Scientist: How does a nanobody grip a surface that mixes greasy helix side chains, scattered charges and the backbone of a strand? That is the problem at this site on a cyclase from Oceanospirillum.

The target sequence is MAMFVVNHKVNDFSTWKLVYDAHQATRNKFGIHDHFVIQSENDPNDVTIIGEGTEQHLRAFLASDELLNAMHSAGVIGEPKVIVGEDCL

The starting nanobody is QVQLQESGGGLVQPGGSLRLSCAASGLTFTPKELSWYRQAPGKERELVATTPTYVSFTQYADSVKGRFTISRDNAKNTVSLQMNSLKPEDTAVYYCNLGGYRSGEEYEYWGQGTQVTVSS

This is the structural model for those sequences.
């Protein structure tokens, strides 16, 4: 299992969160499981997502039609920044 | 018809550099992933480097990490591979691959390949 951290800006957090929550079944189908959704204290539309999945599942999800379509519907701005690694604790 | 055109292959000495380029034409869709694969004589084709087209995330084979860099230009539908510190073991035909995933199933297109030879 790999941990992932995704950061991106959105047009409106409340709108984004509705689409994000509705997309949970699709993420789970790819083997992707989120643990945290974090709003920046300084910018409520600066969102960070932390979760896990295998590297293979994450590669497939991050290159999927389903994710791109969800990002457009949710109002994600620009390209998300993604870090993938292991939990060192 | 989707067509992928690789360029930039050739003969280079160990320690040298090459830059491969791949241009896509005939696209009726937005590709979701751009990749480079290679196949050495008598070996299976292997992934070298890959990047999604709409998130900032790259993956590399362990054998090329720190030496190769994948990059893309979505406006031109091109992907490049900067290959530094080349070794004889990097000798292979390099293939451009363009595709993505739907419901966990890959769809893809392949280029014709370009030969890279690293030899004294």
């Amino acid at each position: 299992m790999a941990m992932f951290v995704v950061n991106h800006k959105v047009n409106d957090f409340s709108t984004w969160k509705l689409v994000y929550d509705a997309h949970q079944a699709t993420r789970n189908k790819f083997g992707i499981h989120d643990h945290f959704v974090i709003q920046s204290e300084n910018d409520p539309n600066d969102v960070t997502i932390i979760g896990e999945g295998t590297e293979q599942h994450l590669r497939a999800f991050l290159a999927s039609d389903e994710l791109l379509n969800a990002m457009h519907s949710a109002g994600v701005i620009g390209e998300p920044k993604v870090i993938v690694g292991e939990d060192c604790l | 018809q989707v067509q992928l055109q690789e360029s930039g292959g050739g003969l280079v000495q160990p320690g040298g550099s090459l830059r491969l380029s791949c241009a896509a034409s005939g696209l009726t869709f937005t590709p979701k992933e751009l990749s480079w694969y290679r196949q050495a004589p008598g070996k299976e084709r292997e992934l070298v480097a890959t990047t999604p087209t709409y998130v900032s995330f790259t993956q590399y084979a362990d054998s090329v990490k720190g030496r190769f860099t994948i990059s893309r230009d979505n406006a031109k539908n091109t992907v490049s591979l900067q290959m530094n510190s080349l070794k004889p073991e990097d000798t292979a035909v390099y293939y451009c691959n363009l595709g993505g995933y739907r419901s966990g199933e890959e769809y893809e297109y392949w280029g014709q390949g370009t030969q890279v030879t690293v030899s004294s």

Colleague: It has to cover nonpolar groups while leaving polar ones with partners or access to water. Initially, the binder's CDR2 lies against target L62 and pairs with the backbone at P80 and V82, while CDR1 and CDR3 meet the helix around A63 and D65. Numbering is sequential along each chain, with no antibody scheme. All structures and binding outcomes here come from a model, and none is a measurement.

Scientist: What does P52F/V55F do in the binder's CDR2?

Colleague: It is predicted to improve binding and becomes the parent sequence. Binder P52 touched only target L62, whereas F52 also reaches R59 and A63. Binder F55 keeps valine's contacts with target L62 and P80 and adds L67, M71 and V82. The rings probably cover more nonpolar surface, though their contributions can't be separated.

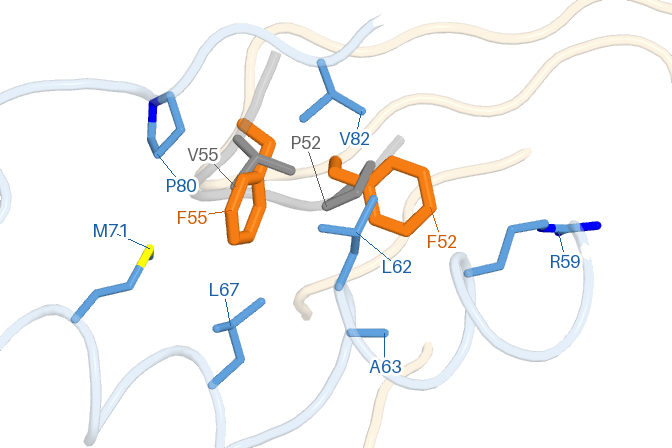
V55F and P52F beside target L62, L67, M71 and V82, with old side chains in gray, new ones in orange and target residues in blue. Each close-up shows one of several predicted models, with close polar atoms joined by dashes; the text follows the consensus of the predictions, so the two can differ.

Scientist: And F55L/S103R, in CDR2 and CDR3?

Colleague: That ranks far lower, and the model cannot place the binder reliably. Binder S103 only grazed target D65, while F55 filled a broad hydrophobic patch. Losing the ring is a plausible cause, but arginine could also be responsible.

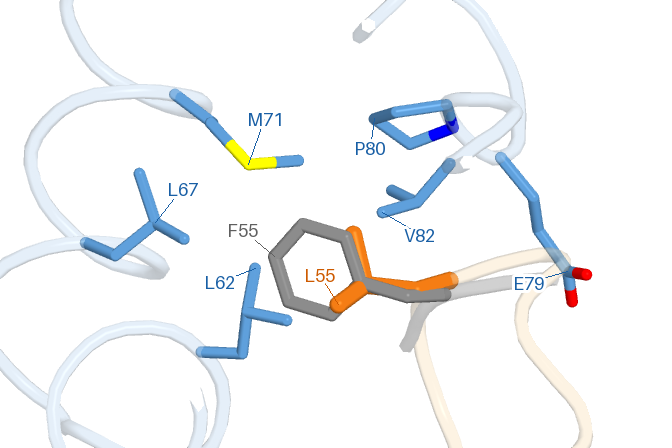
F55L with target L62, L67, M71, P80 and V82.

Scientist: What about G99F alone, in CDR3?

Colleague: The variant is inferior by the score. Glycine had no lasting contact, and the new ring meets target R59 and A63. However, binder F52 loses target R59, and binder K32 loses target S64. The ring may be displacing its neighbours.

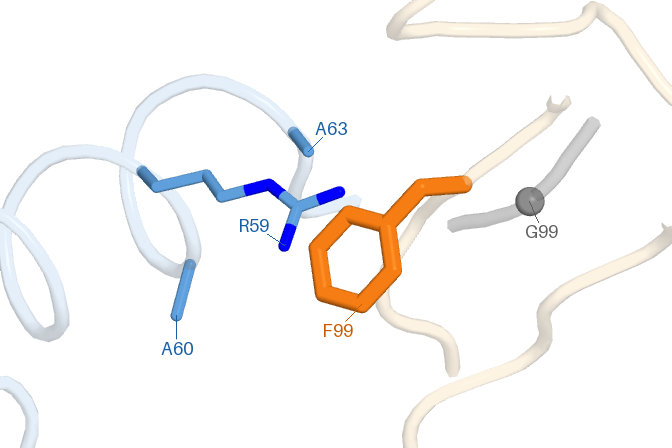
G99F near target R59, A60 and A63.

Scientist: Suppose one ring gains a hydroxyl and another loses one, with F57Y/Y101F.

Colleague: The ranking is essentially unchanged, so the parent sequence stays. Binder Y57 touches target L62, V82 and V84, as phenylalanine did. In CDR3, F101 keeps target A60 and S64, loses some contact with A63 and adds a backbone hydrogen bond to D65. Neither hydroxyl seems important, unless the effects cancel.

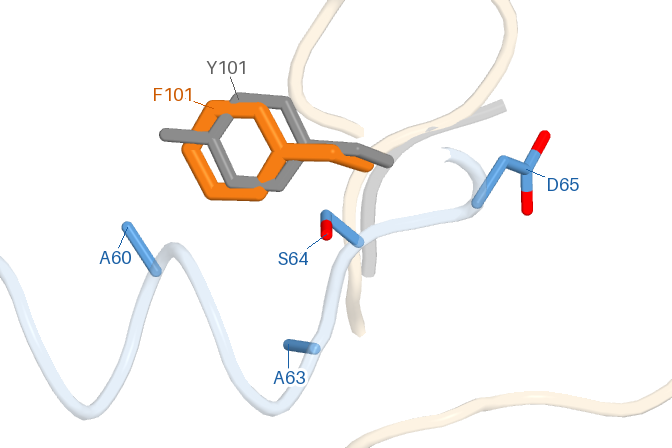
Y101F beside target A60, A63, S64 and D65.

Scientist: How does S56V fare in CDR2?

Colleague: It is expected to be a stronger binder, and we carry it forward. Serine's hydrogen bond to target E79 disappears, while the backbone bonds to P80 and V82 and the contact with K81 remain. Valine favors an extended backbone, so it may steady this strand pairing.

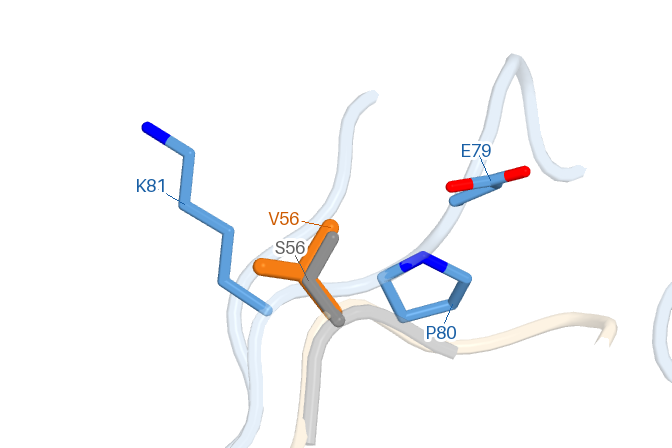
S56V alongside target E79, P80 and K81.

Scientist: What happens with F55W/Y101F?

Colleague: This pair is predicted to impair binding. Binder W55 retains phenylalanine's partners and adds a hydrogen bond to the backbone of target L62. Binder F101 loses its packing against target A63 and S64 and its bond to D65. Since Y101F was tolerated in another pairing, the indole may fit awkwardly, but it wasn't tried alone.

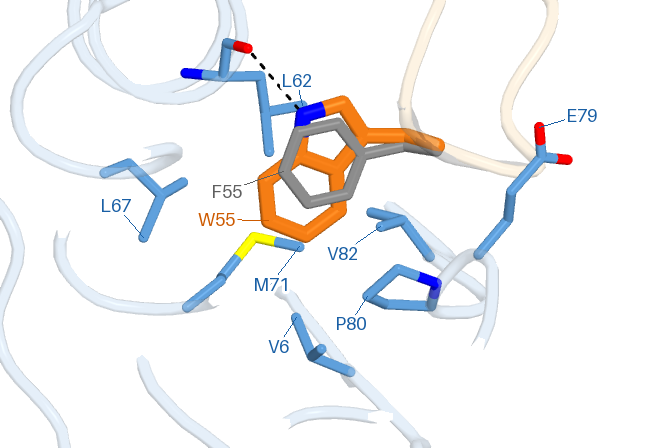
F55W among target V6, L62, L67, M71 and V82.

Scientist: And K32Y/F52A, across CDR1 and CDR2?

Colleague: That is far inferior by the score, with no dependable model of the complex. Binder K32 formed a salt bridge with target D65, and binder F52 rested against target R59 and L62. The edits remove a charge and a ring together, so either loss could matter.

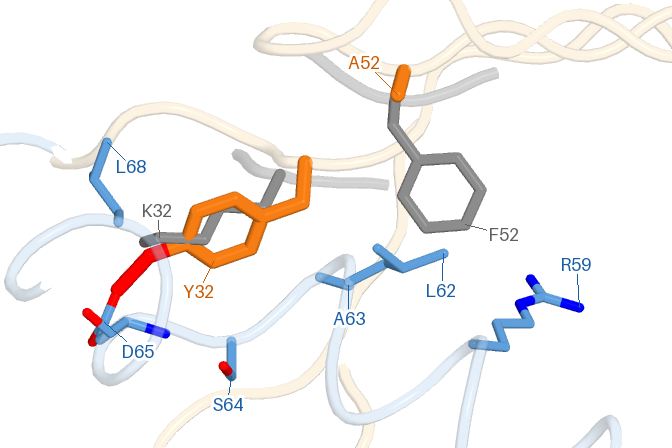
K32Y and F52A near target R59, L62, A63 and D65.

Scientist: What if two tyrosines go, in Y54Q/Y101V?

Colleague: The variant ranks lower. In CDR2, Q54 still touches target L68. Binder V101 keeps its backbone bond to target A63 but loses the one to D65, along with tyrosine's packing against A60, A63 and S64. A looser CDR3 could explain this, though glutamine may contribute.

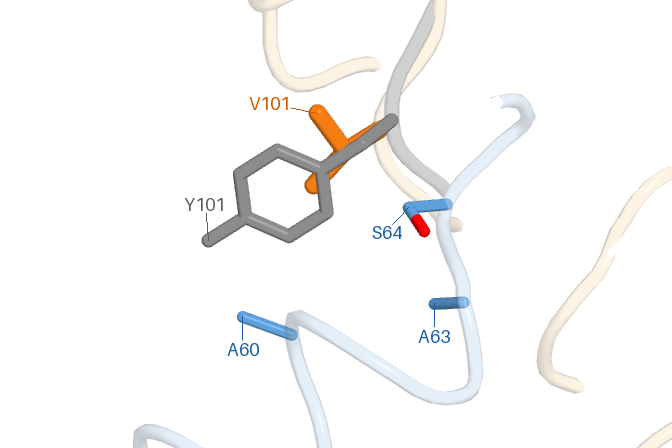
Y101V beside target A60, A63 and S64.

Scientist: How about aliphatic side chains, with F55I/Y101L?

Colleague: A much weaker binder is expected. Binder I55 holds target L62, P80 and V82 but no longer reaches L67 or M71. Binder L101 keeps target A60 and S64 but loses the backbone bond to D65. Hydrophobicity alone may be insufficient at 55, although both positions give up contacts.

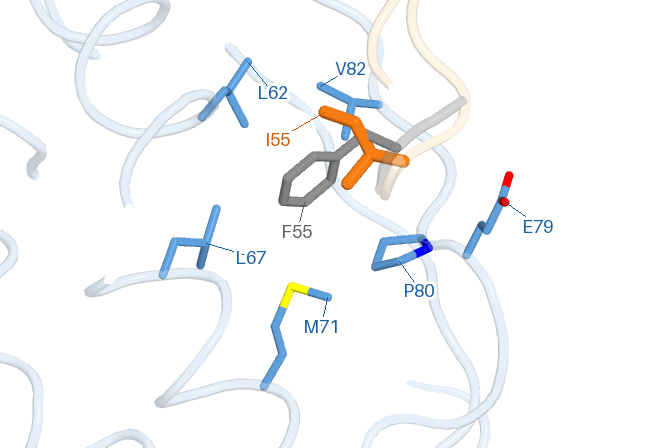
F55I with target L62, L67, M71, P80 and V82.

Scientist: What does Y54V/V56I do to CDR2?

Colleague: It ranks far below the parent sequence. Binder V54 still meets target L68, and I56 preserves the strand pairing while also touching target E79. Binder K32 and Y101 lose target S64 and A63 respectively, but such modest changes don't explain so large a drop. Isoleucine also favors strands, so that preference is evidently no guarantee.

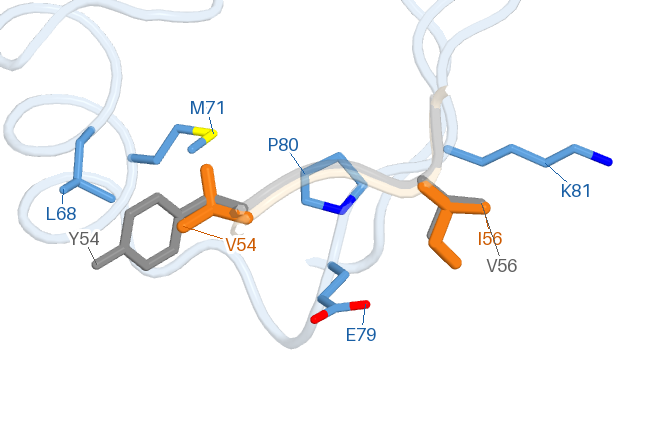
V56I and Y54V near target L68, M71, E79, P80 and K81.

Scientist: And K32W/F55L?

Colleague: The pair is predicted to impair binding severely, and the binder's position becomes uncertain. Tryptophan cannot reproduce lysine's salt bridge to target D65, and leucine offers less surface to the patch around target L67 and M71. F55L recurs in a poor variant, though again with another edit.

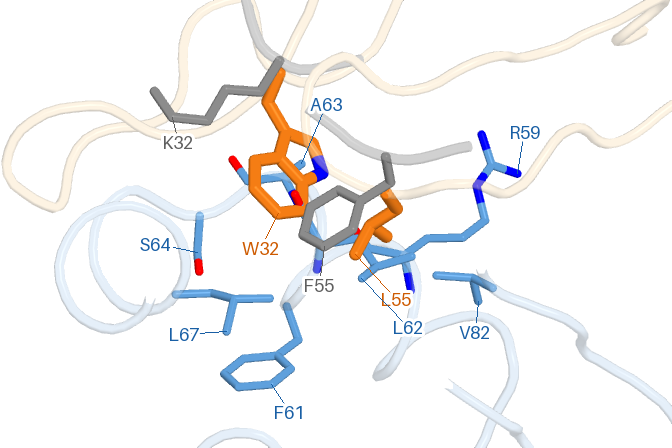
K32W and F55L, with the variant laid onto the earlier design's pose, near target L62, A63, S64 and L67.

Scientist: What comes of combining G99F/Y101V in CDR3?

Colleague: It is superior by the score and becomes the parent sequence. Binder F99 covers target R59 and A63, where glycine made no lasting contact. Binder V101 keeps both backbone bonds, still touches target A60 and S64, and trades packing against A63 for F30. Binder G104 also gains a backbone bond to target E66.

Each edit appeared earlier in a variant that ranked lower. Perhaps shrinking 101 lets the loop accommodate a ring at 99, though the backgrounds differed too.

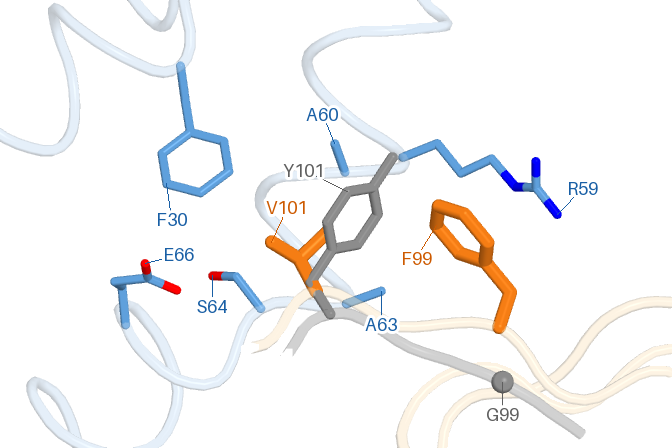
Y101V and G99F against target F30, R59, A60, A63 and S64.

Scientist: From there, what about F52Y/V101R?

Colleague: It is expected to bind more weakly. Binder R101 forms a salt bridge with target E66 but loses A60, and binder Y52 loses target A63. The bridge from binder R102 to target D65 also goes, as does G104's bond to target E66. The new charge pair may simply come at the expense of existing interactions.

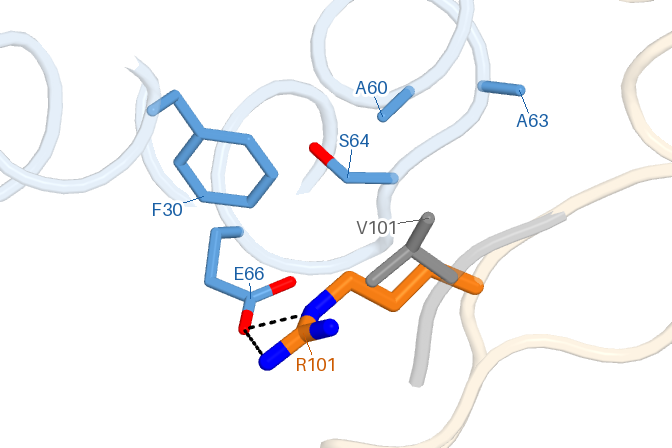
V101R near target F30, A60, S64 and E66.

Scientist: How does F55D/G100S compare?

Colleague: It is greatly inferior by the score. Binder S100 only brushes target A63, as glycine did. Binder D55 retains just target M71 and P80, and binder V56 loses both backbone bonds to the target strand. Placing a carboxylate against a hydrophobic patch is costly, which probably disrupts the pairing next door.

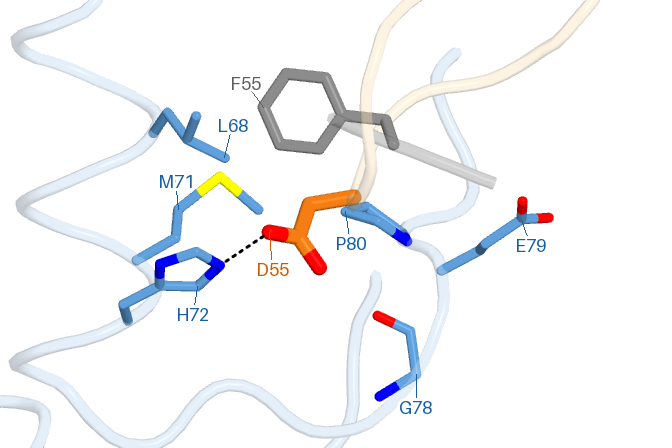
F55D, with the old binder laid onto the new pose, near target L68, M71, E79 and P80.

Scientist: And Y54H by itself?

Colleague: It ranks about level, so it isn't kept. Histidine preserves tyrosine's contact with target L68 and adds a hydrogen bond to the backbone of L62. That bond may only repay the cost of taking those polar groups out of water.

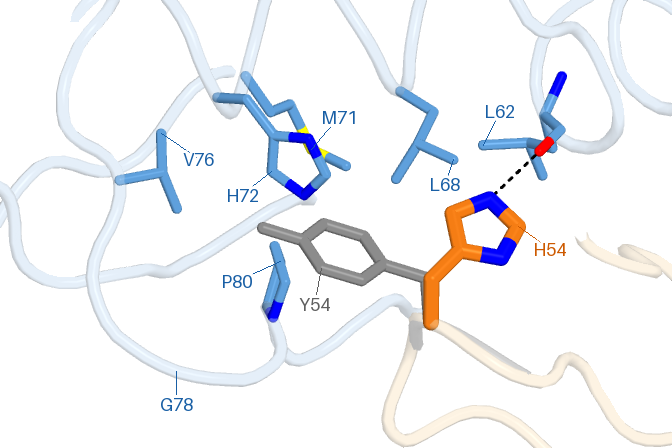
Y54H near target L62, L68, M71 and H72.

Scientist: What about F55L/F99D?

Colleague: Binding is predicted to be strongly impaired, and no trustworthy arrangement emerges. Aspartate might seem a partner for target R59, but it removes the ring that covered R59 and A63. Leucine simultaneously replaces the ring beside target L62, L67 and M71, so the blame can't be divided.

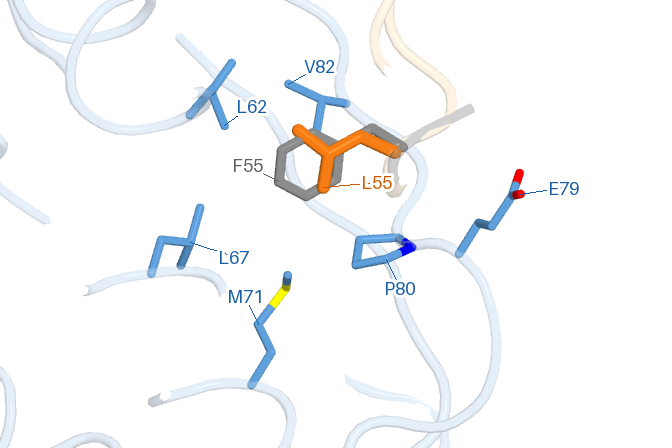
F55L against target L62, L67, M71, P80 and V82.

Scientist: And T30G/Y54H, in CDR1 and CDR2?

Colleague: This variant ranks higher and is carried forward. Binder H54 touches target L68, as tyrosine did. Binder T30 only skimmed that leucine, and G30 has no persistent contact. Binder P31 now settles against target A63, S64 and D65, while binder K32 loses A63 and its salt bridge to D65. Because Y54H alone was neutral, glycine probably helps by letting CDR1 shift, possibly in concert with histidine.

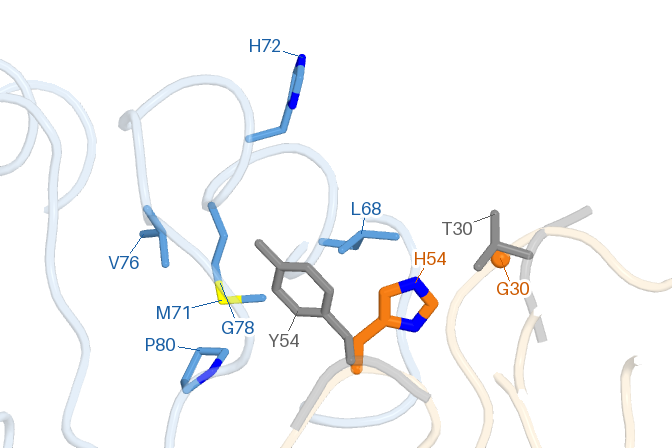
Y54H and T30G with target L68, M71, H72 and P80.

Scientist: Which design comes out best overall?

Colleague: That last one, carrying T30G/P52F/Y54H/V55F/S56V/G99F/Y101V. It ranks far higher than the start, and its interface is predicted with confidence.

Its sequence is QVQLQESGGGLVQPGGSLRLSCAASGLTFGPKELSWYRQAPGKERELVATTFTHFVFTQYADSVKGRFTISRDNAKNTVSLQMNSLKPEDTAVYYCNLFGVRSGEEYEYWGQGTQVTVSS

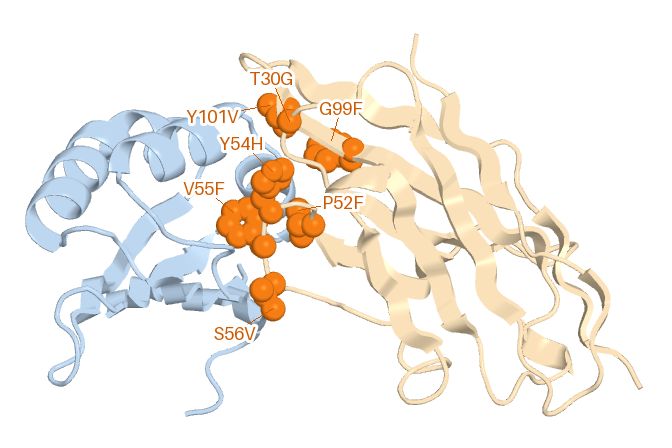
The whole final complex, with the target in pale blue, the binder in pale orange and side chains that differ from the start as orange spheres.

Scientist: So what does this target want from a binder?

Colleague: The predictions favor a hydrophobic CDR2. Binder F55 covers target L62, L67, M71, P80 and V82, flanked by F52 on the helix and F57 on the strand. Valine at 56 suits the backbone pairing with target P80 and V82, and tyrosine or histidine serves at 54, against target L68.

In CDR3, they favor F99 over target R59 and A63 together with a compact V101, whose backbone bonds to target A63 and D65. In CDR1, glycine at 30 goes with P31 lying against the helix. Binder E33 and R72 supply salt bridges to target R59 and E79.

They argue against aliphatic, charged or larger replacements for F55, although each came with a second edit, and against a ring at 99 while 101 remains bulky. Extra hydrogen bonds or salt bridges aren't worth pursuing for their own sake: here the predictions favor close nonpolar fit with the backbone pairing intact.